A protein surface that mixes β-strands with loops, and hydrophobic side chains with acidic ones, poses a problem of compensation. A binder gains by burying nonpolar groups, but every polar group it covers gives up water and needs a new partner. The site considered here, on a DUF3868 domain-containing protein from Bacteroidaceae, was a surface of this kind. All structures and changes in binding described below were computational predictions rather than experimental observations.

The target sequence, which may represent a single domain, was: MNTIKSFFISILLCMSIPSKGQTQDLEITFAYNRQDNALILKLFNNTDKEIIVLNQSLLNESSGSCIILTEKHDNGQSDLIISLYDYEDGQWIRSKTINPNERLELFYSFEAIPANNVTRARLFLSTYFRDRKTGKLVSKRYKNDLPIKQIK

The starting design, an 82-residue minibinder, was: MEEYDLKYSKIVEIKLDSKEDPKEAVKKLIKKLYSIAYKVTEKNGNTVISIVRVSVDEKNRKVTYRVKSSSKKSFEEFLKLL

Modelled complex:
Amino acid sequence: MNTIKSFFISILLCMSIPSKGQTQDLEITFAYNRQDNALILKLFNNTDKEIIVLNQSLLNESSGSCIILTEKHDNGQSDLIISLYDYEDGQWIRSKTINPNERLELFYSFEAIPANNVTRARLFLSTYFRDRKTGKLVSKRYKNDLPIKQIK
Amino acid sequence: MEEYDLKYSKIVEIKLDSKEDPKEAVKKLIKKLYSIAYKVTEKNGNTVISIVRVSVDEKNRKVTYRVKSSSKKSFEEFLKLL
């Protein structure tokens, strides 16, 4: 009885203390779904502000978001860099805005992206919001590194 | 993302087959581009390739891609296979 209660208290305390600076503003789920053979990216805006999530930059590679797929070969490995968003209505999408308490869900099918023997996916997110006191844009960057075992 | 130096870059405009539905031709084209990327990187190894679909003009049957690579050899081979 006491051991079980102590265990639950420890878990609750750990779960109730968020990591500083990484999950408070934007909650990120980046996972491989084996059934669909696809990456799933879920972003939840846990703030009272609009969060702008940048796509891959066509002009300045260091300022954008992307997903990097690592493919293993017999003689080494290679990376394929894909954009966060595809074109929509014939136009390149530079960014998407996530409103307060809103979720953005993105799906990356390995049938549509026929990269073979993908062993790793890395997420790089570049985001910003407007600081209400200064009026300036505040940028935040997030990373996620996901090992993958594809279904053959 | 600053880990990669993608020195080689080109914007490529590709015409869609006039006999196919534009939406289906666009789907086939992106799969072809990724397949070429796989073949080139499998052959050469140690390569980074970026393929971005910049625009789709269904009316004029044109698709524009930005292609970048860290490897001159792989970049040139990719472009030859288009």

In the starting model, the binder's second strand paired with a target strand through backbone hydrogen bonds to target D79 and I81. The binder's first helix lay alongside, and its N-terminal loop reached target I68 and R122. Each mutant was made from, and compared with, the best design so far, termed the baseline.

The change G45P reduced predicted binding. Binder G45, in the loop between the first helix and second strand, had only grazed target N75, Q77 and S78. Proline rested against target N75 and G76, but a distant backbone hydrogen bond between binder V54 and target W92 disappeared. The rigid ring may have altered how the loop positioned the strand.

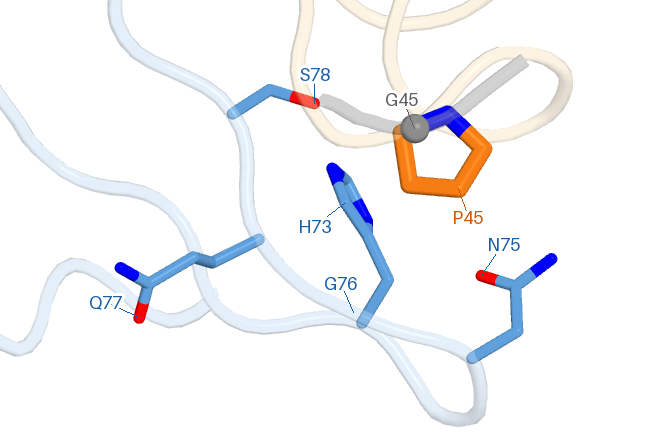
Binder change G45P beside target N75, G76, Q77 and S78, with the old side chain in gray, the new one in orange and target residues in blue. Dashes in these pictures mark polar contacts in a single prediction; some don't hold up in repeat predictions, and the text doesn't count them.

Predicted binding was also reduced by N46T, in the same loop. Binder N46 had formed a backbone hydrogen bond with target Q77, which threonine scarcely reached. Threonine branches close to the main chain and may have disfavored the conformation that this bond required.

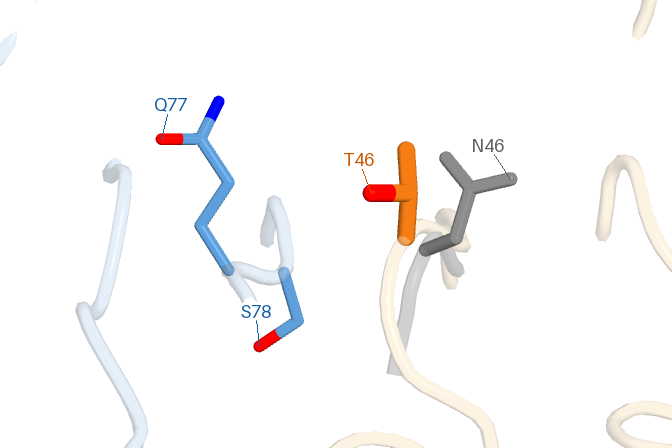
Binder change N46T with target Q77 and S78.

Combining Y38N with G45N reduced predicted binding. On the helix, binder Y38 had lain against target E71, H73 and N116, whereas asparagine hydrogen-bonded to the backbone of target P114. Binder N45 added a bond to the backbone of target N75. These polar contacts perhaps failed to repay the loss of a broad aromatic surface, although neither change was tested alone.

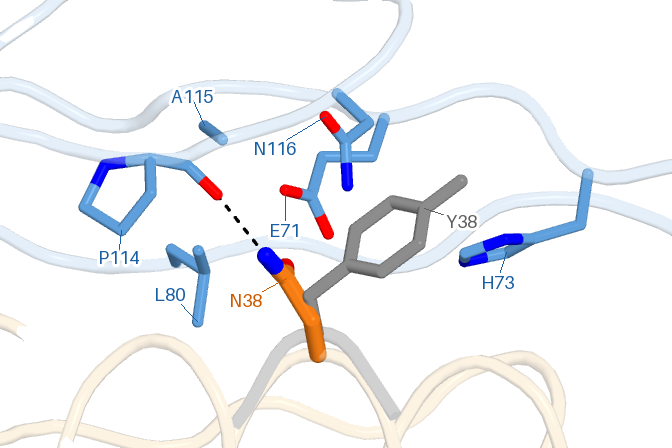
Binder change Y38N with target E71, H73, P114 and N116.

With S50L, predicted binding was greatly reduced. Binder S50, in the pairing strand, had hydrogen-bonded to target Q56. The mutant could not be placed reliably on the target, so its contacts were unknown, but leucine may have been too bulky for this position.

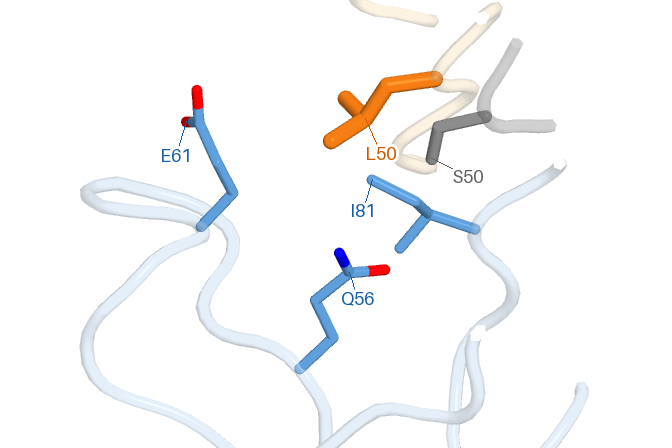
Binder change S50L with target Q56, E61 and I81.

T41W likewise caused a large reduction in predicted binding. Binder T41 sat near the end of the helix, directly against target S78. No dependable bound arrangement emerged with tryptophan, whose large ring plausibly kept the helix from approaching the target strand.

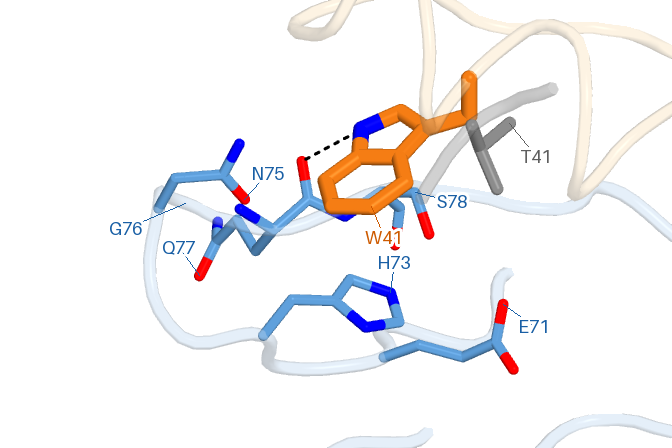
Binder change T41W with target E71, H73, N75 and S78.

The double mutant M1S and L6Y, in the N-terminal loop, showed reduced predicted binding. Binder M1 had spanned target E61, C66, I68 and I81, while serine met only target F124. Binder position 6 exchanged its contact with target E61 for one with I81, and hydrogen bonds to target Q56 and W92 were lost elsewhere. Poorer coverage of a largely hydrophobic patch was a possible cause, but the two changes could not be separated.

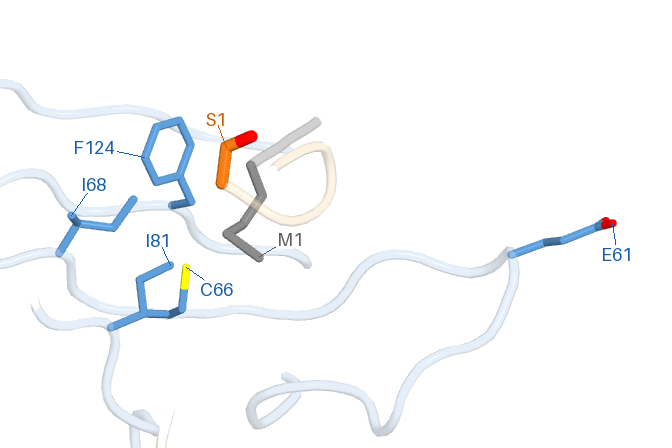
Binder change M1S with target E61, C66, I68, I81 and F124.

E42V, near the end of the helix, reduced predicted binding. Valine kept the contact that glutamate had made with target H73 and added a hydrogen bond from its backbone to target N75. The contacts therefore did not explain the result.

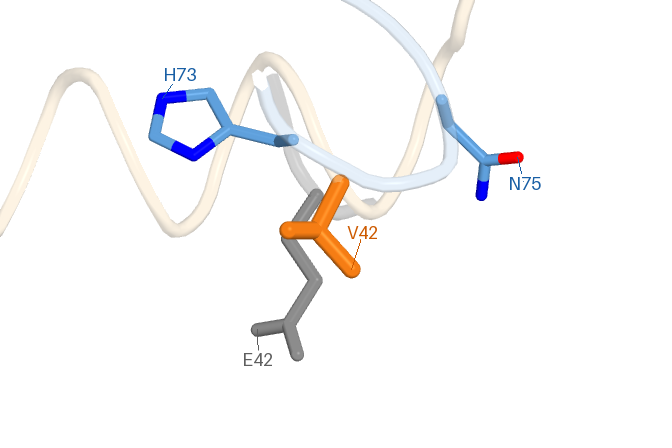
Binder change E42V with target H73 and N75, the old binder superimposed on the new pose.

Predicted binding was sharply reduced by I49N. Binder I49 lay at the center of the strand pairing, its backbone bonded to those of target D79 and I81, and the mutant had no trustworthy placement. Asparagine offers the same backbone groups but is polar and less inclined to form strands, so the isoleucine side chain probably helped hold this segment in shape.

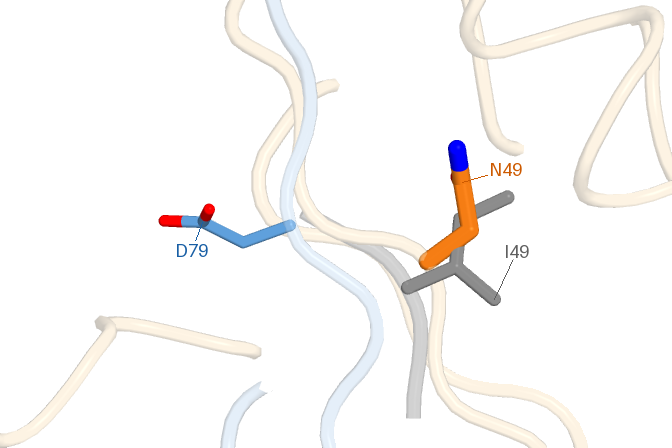
Binder change I49N with target D79, the mutant superimposed on the earlier design's pose.

The change I30R improved predicted binding. Binder I30, on the helix, had made no persistent contact with the target, whereas arginine formed a salt bridge with target D86. Its long, positively charged side chain apparently reached a carboxylate that isoleucine could not use. Elsewhere, binder Y4 gained contact with target I81, and binder S50 lost its hydrogen bond to target Q56, suggesting that this bond was dispensable. The mutant replaced the starting design as the baseline.

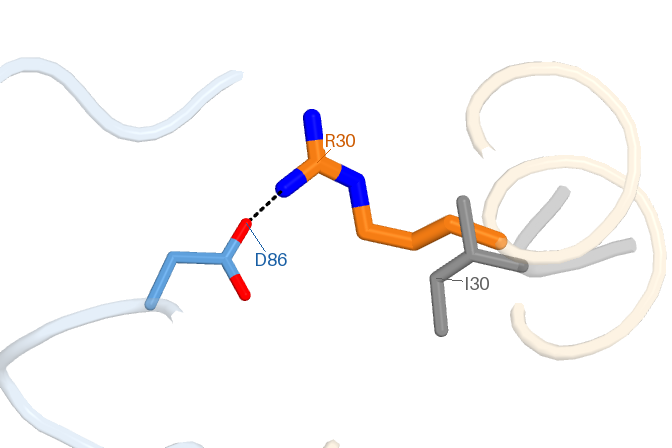
Binder change I30R with target D86.

Together, R53K and V54L in the second strand reduced predicted binding. Lysine preserved arginine's salt bridge with target D86 and its contact with target Y87. Leucine still touched target L58, as valine had, but lost the backbone hydrogen bond to target W92. That loss may have loosened the end of the strand, although a cost from lysine could not be excluded.

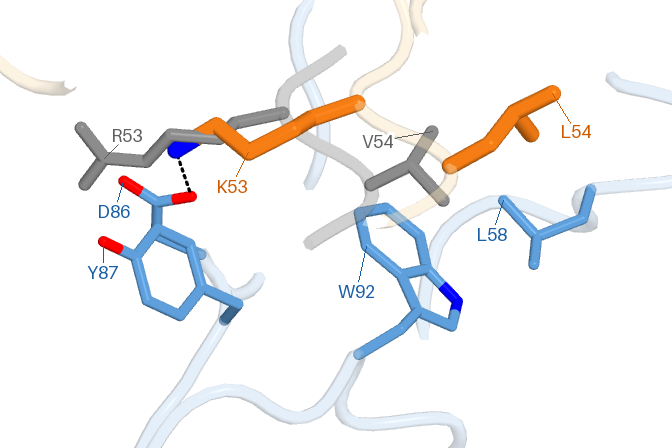
Binder changes R53K and V54L with target L58, D86, Y87 and W92.

When R53K was paired with K68S, predicted binding was greatly reduced. Binder K53 again retained the contacts with target D86 and Y87. On the third strand, binder K68 had lain against target E61 and formed a salt bridge with it, while serine offered only a hydrogen bond. Contacts with target S78 and W92 were also lost. Removing the charge pair was a plausible contributor, though its effect was not isolated.

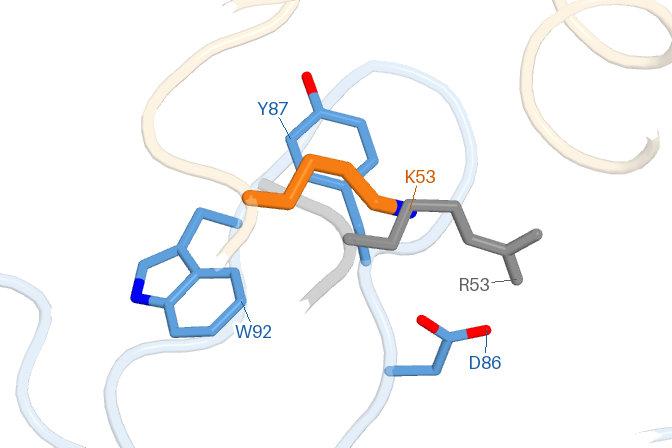
Binder change R53K with target D86, Y87 and W92.

A large reduction in predicted binding followed T47H and S50M, both in the pairing strand. Histidine kept the backbone pairing with target D79 but lost a hydrogen bond to target S78. Methionine pressed against target Q56, E61 and I81, which serine had only brushed, and binder Y4 lost contact with target I81. Together with S50L, this suggested crowding at binder position 50, although histidine may have shared the cost.

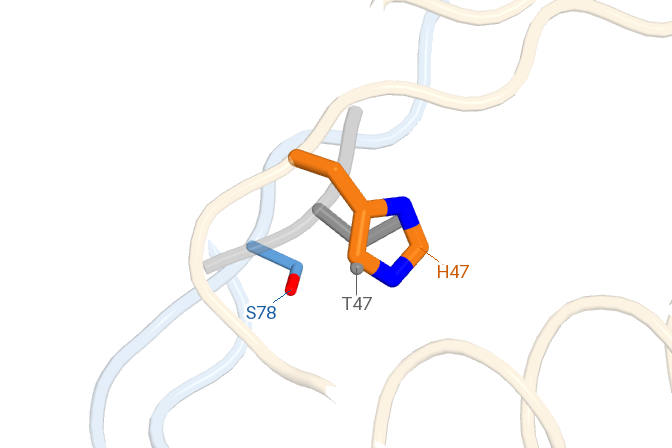
Binder change T47H with target S78.

V52E strongly reduced predicted binding. Binder V52, in the second strand, had made a nonpolar contact with target W92. Glutamate instead hydrogen-bonded to target Q56 and lay close to target E61, against which binder K68 no longer packed. Repulsion between the carboxylates, along with the lost hydrophobic contact, probably outweighed the new bond.

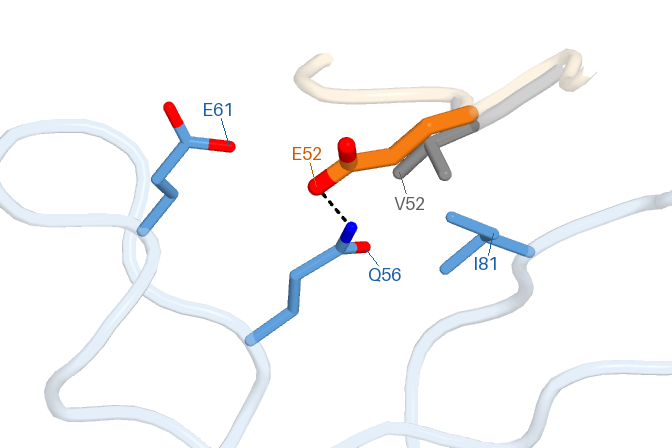
Binder change V52E with target Q56, E61 and I81, the old binder superimposed on the new pose.

For K68Y, predicted binding was reduced. Tyrosine hydrogen-bonded to the backbone of target L58 but gave up lysine's salt bridge with target E61. Binder S50 gained contacts with target Q56 and I81, while binder N46 and T47 lost bonds to target S78. The result supported the inference that a positive charge suited this position better than a neutral hydrogen-bonding group.

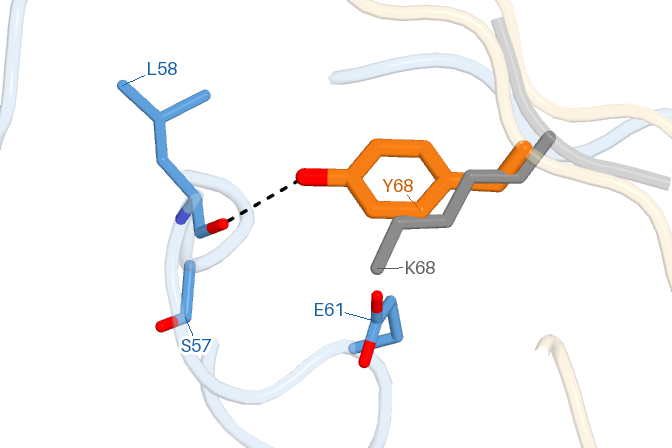
Binder change K68Y with target S57, L58 and E61.

Combining T41G with R53L improved predicted binding. On the helix, glycine only skimmed target H73, N75 and S78, where threonine had rested against S78. On the strand, leucine gave up the salt bridge with target D86 but lay against both D86 and Y87, and its backbone hydrogen-bonded to target W92. Binder T47 gained backbone pairing with target Q77, and binder K23 and Y34 reached target Y87 and F110, respectively, as bonds to target N75 and S78 were lost. Glycine may have let the helix settle, and binder R30 may have made another cation near target D86 unnecessary, but neither change could be credited alone. Both joined I30R in the baseline.

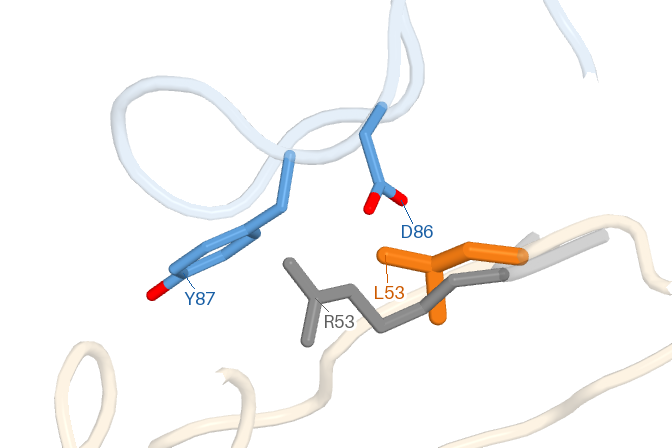
Binder change R53L with target D86 and Y87.

Predicted binding was greatly reduced by Y34A together with V48L. Binder Y34 had extended from the helix into a hydrophobic patch of target L80, I82, F110 and I113, while binder V48, on the strand, had covered target D79 and I81. The mutant yielded no reliable complex. Alanine may have left the patch unfilled, leucine may have disturbed the strand pairing, or both.

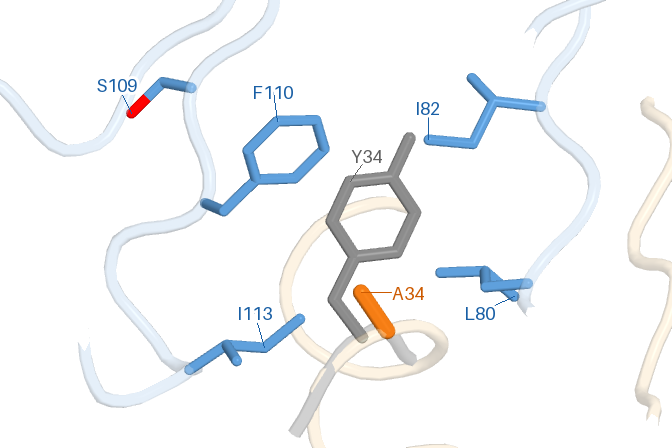
Binder change Y34A with target L80, I82, F110 and I113.

T47V left predicted binding essentially unchanged. Valine, similar in shape to threonine, preserved the strand's backbone bonds with target Q77 and D79, although binder K23 lost contact with target Y87. The hydroxyl group thus appeared to matter little, and the baseline kept threonine.

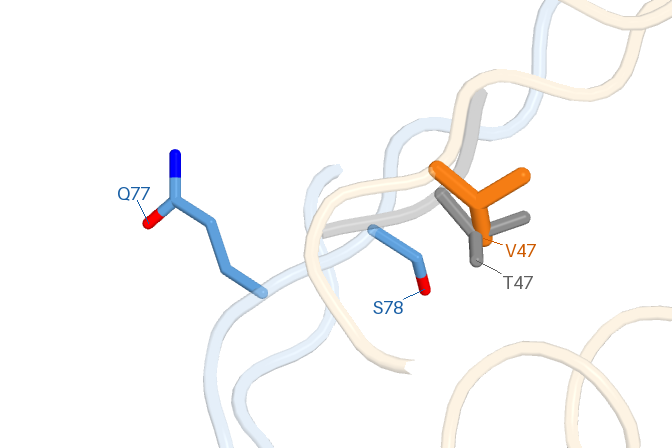
Binder change T47V with target Q77 and S78.

The best design overall carried I30R, T41G and R53L. Its predicted binding was greatly improved over the starting design, and its interface was modelled with confidence.

Its sequence was: MEEYDLKYSKIVEIKLDSKEDPKEAVKKLRKKLYSIAYKVGEKNGNTVISIVLVSVDEKNRKVTYRVKSSSKKSFEEFLKLL

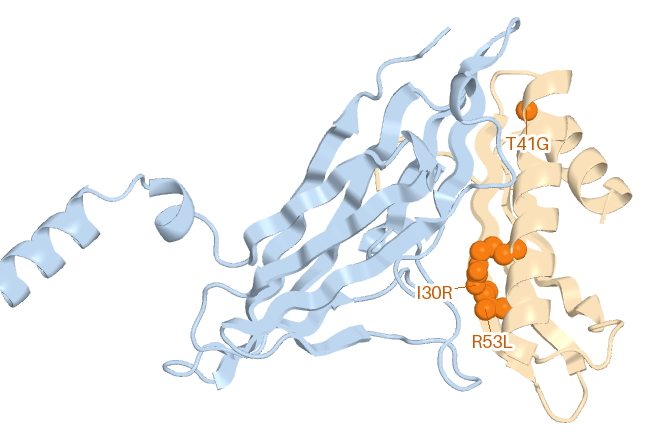
The whole final complex, with the target in pale blue, the binder in pale orange and the changes I30R, T41G and R53L as orange spheres.

Taken together, the predictions favored a binder whose residues 46 to 51 paired through the backbone with target Q77, D79 and I81. β-branched side chains suited this strand, with threonine or valine at binder position 47 and isoleucine at 49, alongside a small serine at 50 and a preceding glycine-asparagine loop. Nonpolar contacts surrounded the pairing: binder Y34 and Y38 lay around target I113, binder Y4 covered target I68 and I81, and binder M1 met target C66. Glycine at binder position 41 and leucine at 53 were favored as a pair.

The predictions also favored positive side chains opposite the target's acidic residues, with binder R30 facing target D86 and binder K68 facing target E61. On the binder, they disfavored bulk at positions 41 and 50, proline at 45, threonine at 46, asparagine at 49, valine at 42, a negative charge at 52 and loss of the charge at 68. Shrinking binder M1, Y34 or Y38 was also disfavored, though that evidence came only from double mutants.